Target, a HEAT repeat domain-containing protein from Micromonosporaceae (possibly a single domain of it): MLRNAQGDYARSLKLMRDKDPQLSEDGFHLLTLIAADHIDELIQEYRRDGPHRYWLLELIAGAGSPRAFDVLAEALDHEEESYRSRAEGGLRALDTKEARRLLFERGRRTR

Starting nanobody: QVKLEESGGGSVQAGGSLRLSCAASGHVFIGADMGWFRQVPGKEREGVARISRIGGVTWYADSVRDRFTISQDNAKNTVYLQMNSLKLEDTAIYYCTLLYFPPWEPGKEYEVWGQGTQVTVSS

Folding the sequences together gives this model.
Amino acid sequence: MLRNAQGDYARSLKLMRDKDPQLSEDGFHLLTLIAADHIDELIQEYRRDGPHRYWLLELIAGAGSPRAFDVLAEALDHEEESYRSRAEGGLRALDTKEARRLLFERGRRTR
Amino acid sequence: QVKLEESGGGSVQAGGSLRLSCAASGHVFIGADMGWFRQVPGKEREGVARISRIGGVTWYADSVRDRFTISQDNAKNTVYLQMNSLKLEDTAIYYCTLLYFPPWEPGKEYEVWGQGTQVTVSS
Repeated sequence: MLRNAQGDYARSLKLMRDKDPQLSEDGFHLLTLIAADHIDELIQEYRRDGPHRYWLLELIAGAGSPRAFDVLAEALDHEEESYRSRAEGGLRALDTKEARRLLFERGRRTR
Repeated sequence: QVKLEESGGGSVQAGGSLRLSCAASGHVFIGADMGWFRQVPGKEREGVARISRIGGVTWYADSVRDRFTISQDNAKNTVYLQMNSLKLEDTAIYYCTLLYFPPWEPGKEYEVWGQGTQVTVSS
């Protein structure tokens, strides 16, 4: 089924977008397994602002890649709470100096 | 379709601990987030903690960070909230929630709430 990195990503992304709920969830699950290796592609799809954007943010936040910092930082200001909390969780999980500084500065603003 | 059942609420003295459980029945989607909100009567609900079903990425409100821990047992479709070092201001009705954006129905969101469980912290 999944045979190489680029073929696995494209196939899994297409599957996630399927109208069949089972196939869609299968695609999402497969993407979680390879998200770090395809973080740039996931960010590109997220920035297209399509109907699957929340799922893409969840994959990005869960990937553990420092390359996700800018997208996660942007999502801290998202209009929906679900996006904001997911972004914060992703930034804390990264635990880079950059992520820690951002979260510290935002905590001062809310005081 | 999905039903949430909270348990573990009750009364405890300040500084004590409680563990809330929320069991989901019905079909729980693989990409759903589960979490907890709380509400003091007469005030707005506030988010407490959330966990992604896949990946286990957590989020906490600042007021409970480092005192509360959310966890999950996906085989039982259950999430837990371990509440330590409880304070009077933690007194509230705690609601389990499930949030899901079905990818086969773009633009839709699915939000389920439990009936709530009372947590009362006394001095």

The site is a mostly helical surface of the target. It has aromatic side chains (F28, Y54, W55), acidic ones (E25, E58, E80, E81, E88), basic ones (R86, R92) and a patch of small residues (A61, G89, G90). The nanobody meets it with all three CDRs and a little of its framework. Residues are numbered sequentially along each chain, not by an antibody scheme.

All structures and outcomes here are computational predictions, and none has been tested experimentally. Each design mutates the baseline, meaning the best nanobody so far, and is compared with it.

## Design 1: R50N, F101I, P103L

Predicted binding is greatly reduced. In the starting nanobody, R50 in CDR2 hydrogen-bonds to target S85. In CDR3, F101 lies against target Y54 and S82, and P103 against target W55. The mutant cannot be placed reliably on the target, so its new contacts and each mutation's share of the loss are unknown.

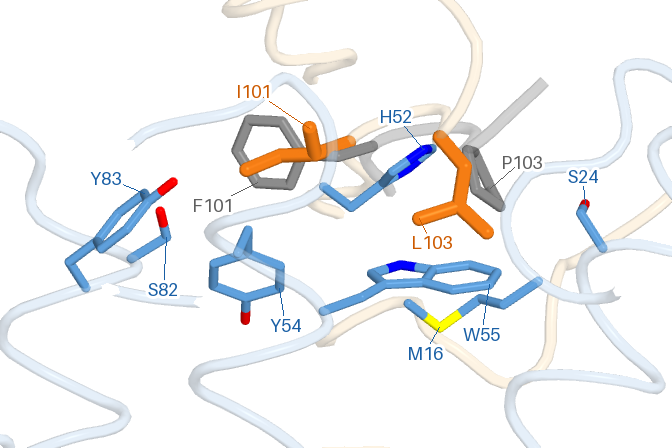
P103L and F101I near target H52, Y54, W55 and S82, with old side chains in gray, new ones in orange and target residues in blue. Here and below, any dashes link polar atoms that lie close in one sampled model; the discussion ignores those that don't recur across predictions.

## Design 2: G31A, R50K, V57L

Predicted affinity is higher, and this design becomes the baseline. In CDR1, G31 only grazed the target, whereas the methyl of A31 rests on its F28 and W55. R50 sat near the like-charged target R86, while K50 forms a salt bridge with target E81 and keeps the hydrogen bond to S85. In CDR2, L57 extends valine's packing on target G89 to A61 and R86. Each change plausibly helps, but none is tested alone.

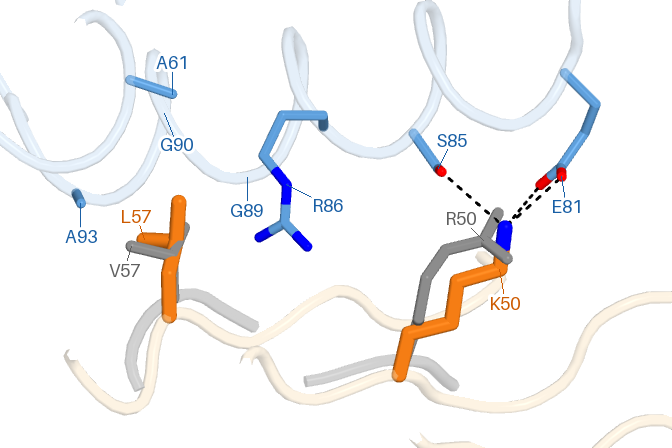
V57L and R50K with target A61, E81, S85, R86 and G89.

## Design 3: I54T, W59R, W104I

These mutations are predicted to be severely damaging. In the baseline's CDR2, I54 contacts target F28 and H29, and W59 covers S85 and hydrogen-bonds to E88. W104 in CDR3 lies on target K19, P21 and S24. No dependable model of the complex emerges, perhaps because nonpolar surface is lost at several places at once.

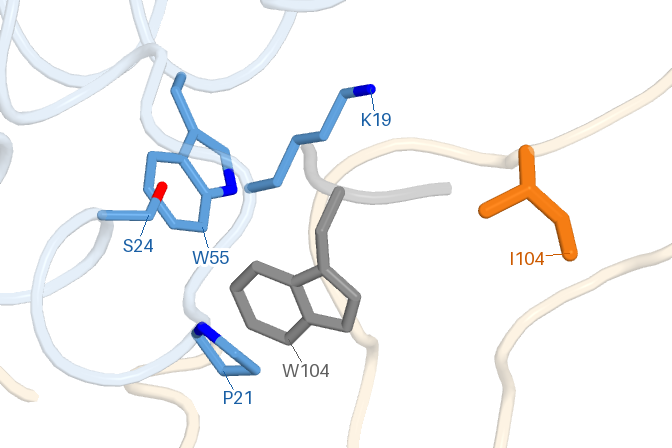
W104I near target K19, P21, S24 and W55, with the variant laid onto the earlier design's pose.

## Design 4: Y100W

Predicted affinity is lower. Y100 in CDR3 hydrogen-bonds to target E25 and packs against W55, but tryptophan only brushes them. The bulkier ring lacks the hydroxyl and appears to fit this spot less well.

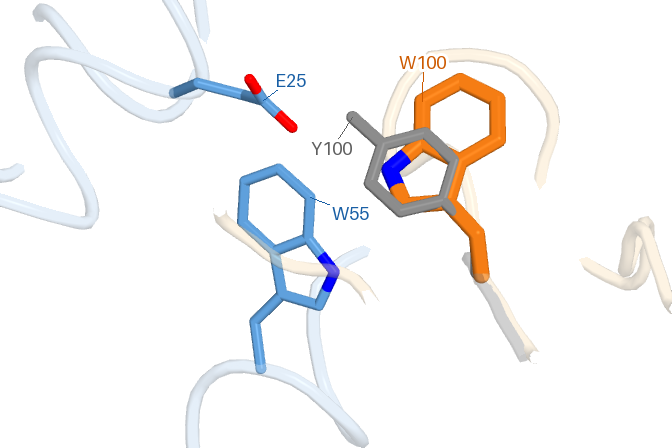
Y100W beside target E25 and W55.

## Design 5: F29N, P102G, E105N

The combination is predicted to impair binding greatly. F29 in CDR1 rested on target P21 and E25, while N29 keeps only E25, adding a hydrogen bond to it. In CDR3, P102 and E105 had no stable target contact, and only G102 now comes close, skimming target W55. The nanobody shifts, parting its K50 from target E81 and its W104 from P21. Losing the aromatic ring or loosening the loop with glycine could be responsible.

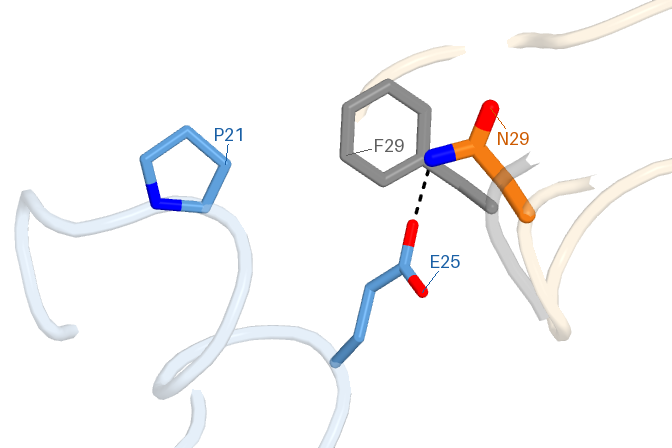
F29N beside target P21 and E25.

## Design 6: L99I, E105N, E109P

Predicted binding is improved, making this the new baseline. All three mutations are in CDR3. I99 makes only glancing contact with target S82, as leucine did, and N105 stays clear of the target. P109 removes a negative charge from beside target E80, which may relieve repulsion, and may also stiffen the loop. Elsewhere, nanobody P103 gains contact with target P51, while I54 leaves target F28 and W104 leaves K19. The benefit cannot be assigned to one mutation.

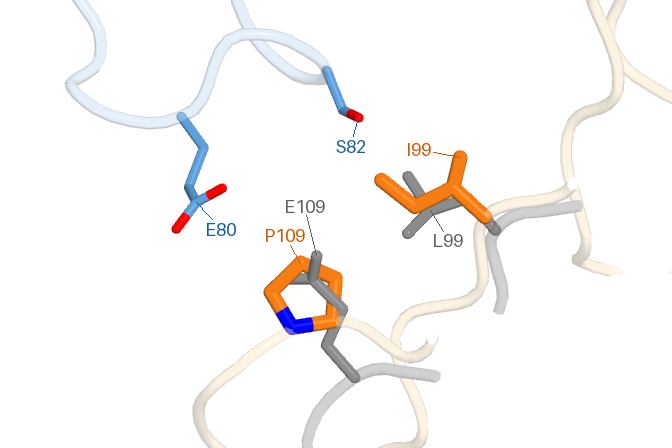
L99I and E109P near target E80 and S82.

## Design 7: S52A

This mutation is predicted to be advantageous and is carried into the baseline. Serine and alanine at this CDR2 position both sit at the edge of contact with target E58 and R86, so the contacts do not explain the gain. A small side chain without a hydroxyl to satisfy may simply suit the space.

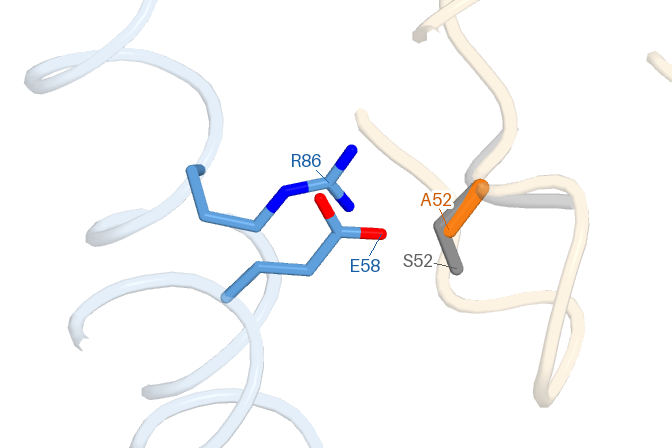
S52A near target E58 and R86.

## Design 8: A52L

Predicted affinity is much lower. Leucine presses on target E58, which alanine scarcely reached. Nanobody I30 and I54 gain packing on target F28 and H29 respectively, but K50 loses its salt bridge with target E81 and ends up near R86. A larger nonpolar group against a carboxylate seems to disturb the surrounding charge pairing.

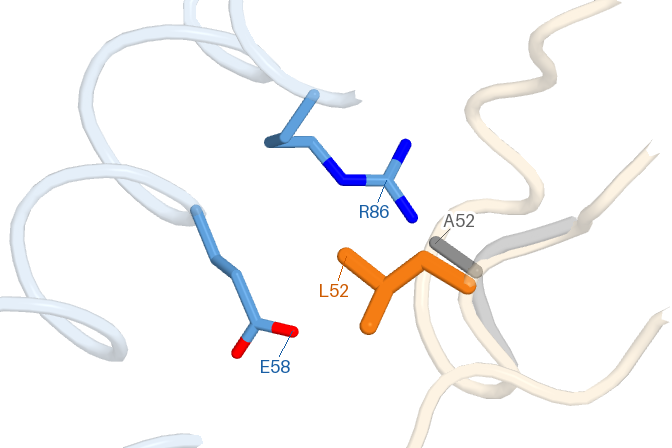
A52L near target E58 and R86.

## Design 9: F29N, P102G, W104E

Predicted binding is sharply reduced. N29 again adds a hydrogen bond to target E25, and G102 skims W55. E104 gives up tryptophan's packing on target P21 and only approaches H52. The nanobody's P103 and P106 come off target P51, and its K50 loses the E81 salt bridge for a place near R86. The resemblance to design 5 casts suspicion on F29N or P102G, without separating them.

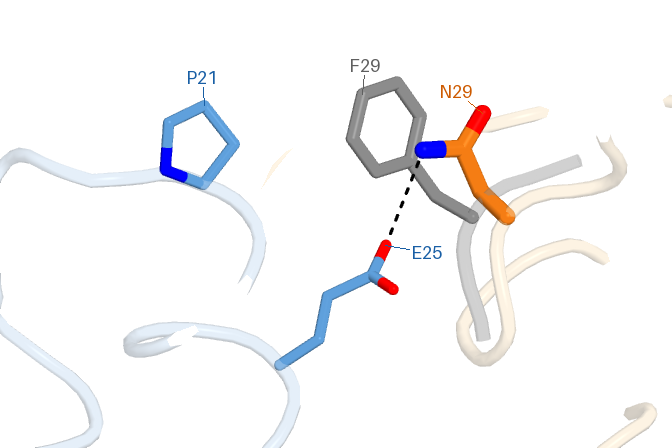
F29N with target P21 and E25.

## Design 10: A52R, T58S, Y100K

This set is predicted to be highly damaging. In the baseline, A52 lies near target E58 and R86, T58 in CDR2 grazes target G89, and Y100 rests on W55. The mutant's position on the target is too uncertain to read contacts from. Crowding at nanobody position 52 and the loss of the ring at 100 are both possible causes.

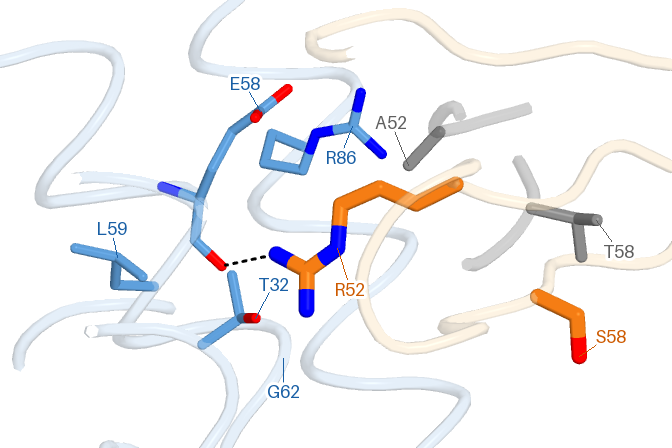
A52R and T58S near target T32, E58, G62 and R86.

## Design 11: F29Y, A31G, L57V

Predicted affinity falls far below the baseline's. Y29 packs on target E25 just as phenylalanine did. The other mutations undo part of design 2: G31 loses close contact with target F28 and W55, and V57 keeps G89 and the backbone hydrogen bond to R86 but no longer covers A61 or G90. Nanobody I54 regains target F28. The result suggests that A31, L57 or both matter, though F29Y may contribute.

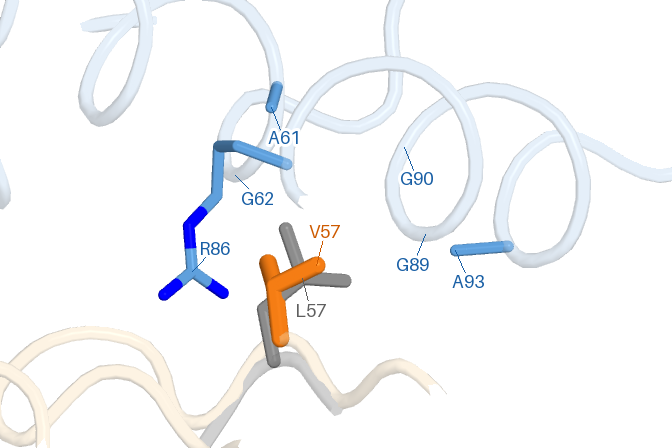
L57V against target A61, R86, G89 and G90.

## Design 12: D33V, L57D, Y100H

These changes are predicted to impair binding severely, and no trustworthy pose is found. Valine cannot reproduce the hydrogen bond to target Y54 or the salt bridge with R86 that D33 makes from CDR1. Aspartate at 57 would bring a charge to the small target residues that leucine covers, and histidine at 100 offers target W55 a smaller, more polar ring. Any of these could account for the loss.

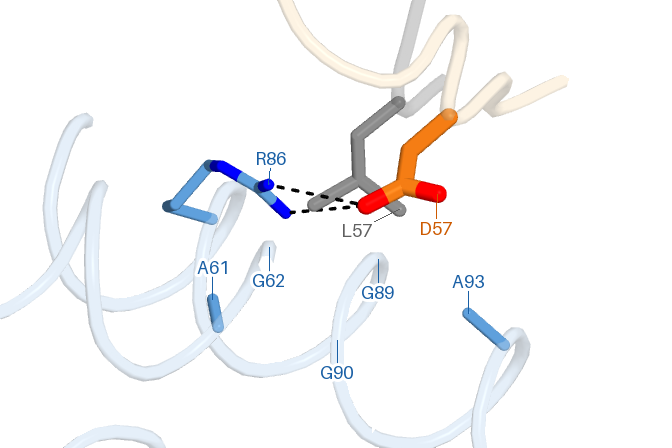
L57D near target A61, R86, G89 and G90.

## Design 13: I30N, A31F, L57Q

Predicted binding is far weaker. In the baseline, I30 in CDR1 lies along target E25 and H29, A31 meets F28 and W55, and L57 covers A61, G89 and G90. The mutant has no well-defined placement. Likely causes are the polar amides replacing hydrocarbon at 30 and 57, or a ring where only a methyl sat.

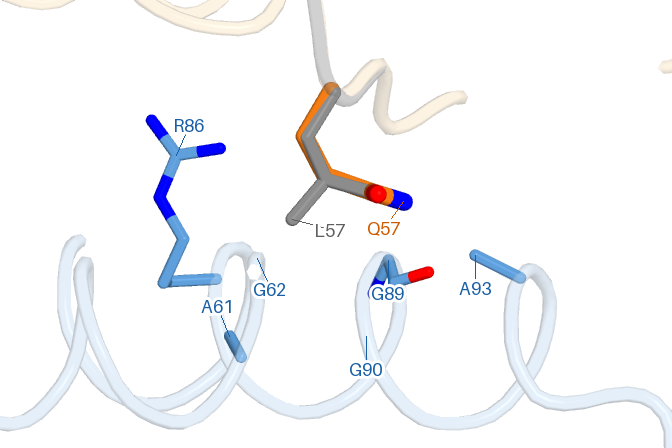
L57Q near target A61, R86, G89 and G90, with the variant superposed on the earlier design's pose.

## Design 14: F29W, D33E, A52Y

Predicted binding is reduced. W29 keeps the contact with target E25, which nanobody Y100 now also packs on. The longer E33 hydrogen-bonds to target Y54 and S82, but loses aspartate's salt bridge with R86 and sits near the like-charged E81 instead of E58. Y52 lies against target R86. The lost salt bridge is a plausible cause. The drop is smaller than with A52L alone, so bulk at 52 is probably not the only factor there.

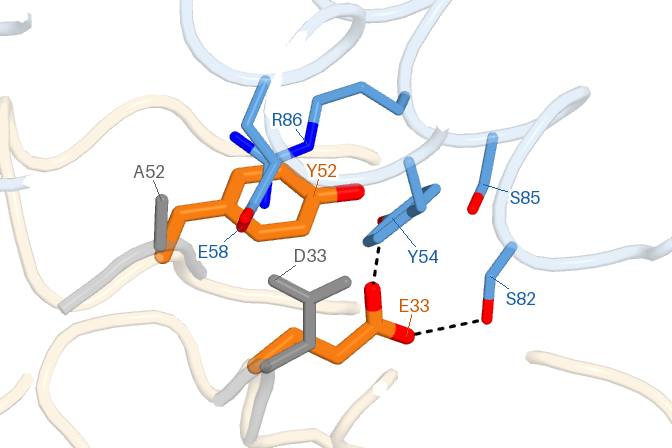
D33E and A52Y among target Y54, E58, S82 and R86.

## Design 15: I30K, A31G, F101L

The trio is predicted to be strongly damaging. K30 keeps the packing and backbone hydrogen bond with target E25 but leaves H29. G31 trades packing on target F28 and W55 for backbone hydrogen bonds to E25 and W55. Of phenylalanine's partners, L101 retains only target Y54. Nanobody K50 leaves target E81 to hydrogen-bond with Y54 and the S82 backbone, close to R86, while F29 and I54 lose target E25 and T32 respectively. The new hydrogen bonds apparently do not make up for the lost packing and salt bridge.

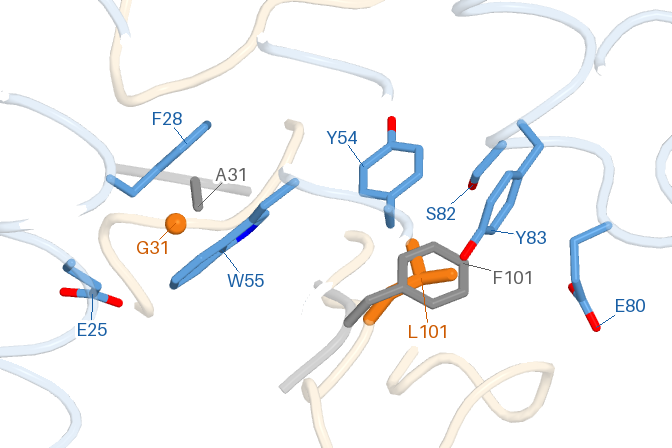
F101L and A31G with target E25, F28, Y54, W55 and S82.

## Design 16: A31Y

Predicted affinity drops steeply. Alanine fits against target F28 and W55, whereas the tyrosine mutant yields no credible complex. As this is the only change, it suggests that the space takes a methyl but not a ring, consistent with A31F in design 13.

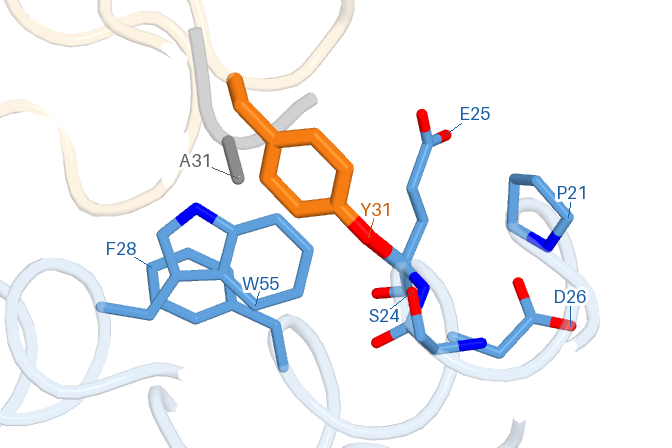
A31Y near target E25, F28 and W55.

## Design 17: F101N

This mutation is predicted to impair binding. N101 keeps the contact with target Y54 and the backbone hydrogen bond to W55, but does not reach S82. Nanobody K50 again moves from target E81 toward R86, while I54 and Y100 gain packing on target H29 and E25 respectively. The phenyl ring probably fills this space better than a small amide.

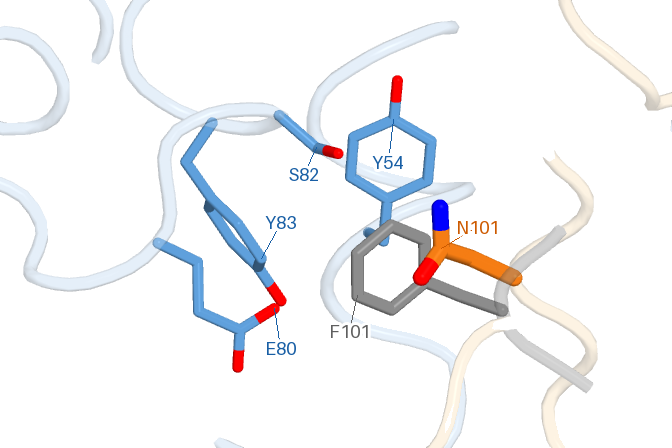
F101N near target Y54, E80, S82 and Y83.

## Design 18: Y110E

Predicted affinity is lower. Neither residue at this CDR3 position has a lasting contact with the target, so the effect appears indirect. Nanobody F101 gains target Y83 and P103 loses P51, hinting that the tyrosine helps shape the loop.

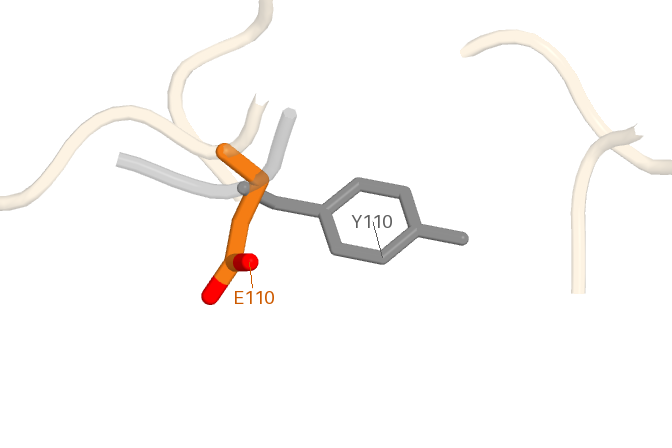
Y110E, with no target residue close enough to be drawn.

## What the target wants

The best nanobody is design 7, which carries G31A, R50K, S52A, V57L, L99I, E105N and E109P. Its interface is modelled with confidence, and its predicted binding is greatly improved over the start.

Final sequence: QVKLEESGGGSVQAGGSLRLSCAASGHVFIAADMGWFRQVPGKEREGVAKIARIGGLTWYADSVRDRFTISQDNAKNTVYLQMNSLKLEDTAIYYCTLIYFPPWNPGKPYEVWGQGTQVTVSS

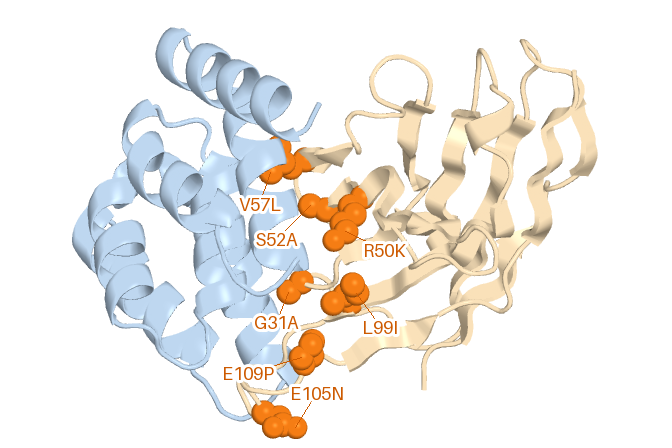
The final complex, with the target in pale blue, the nanobody in pale orange and side chains that differ from the start as orange spheres.

The predictions favor closely fitted side chains on the target's aromatic residues: alanine at nanobody position 31 against F28 and W55, tyrosine at 100 on W55, and phenylalanine at 101 on Y54. They also favor leucine at 57 over the target's A61, G89 and G90, and alanine at 52. Nanobody F29, I30, I54, W59, P103, W104 and P106 supply the surrounding packing, although none is tested alone.

Among charged residues, the predictions favor nanobody D33 paired with target R86, and K50 paired with target E81. Every design seen to lose the K50 salt bridge has lower predicted affinity. In the framework, D62 and R65 pair with target R92 and E88 respectively and are never varied. An uncharged residue at 109, beside target E80, may also help.

The predictions disfavor glycine or a ring at nanobody position 31, side chains larger than alanine at 52, polar or charged groups at 57, and replacing Y100, F101 or Y110. Some of this evidence comes only from combined mutations. Added hydrogen bonds do not appear to compensate when packing or salt bridges are given up.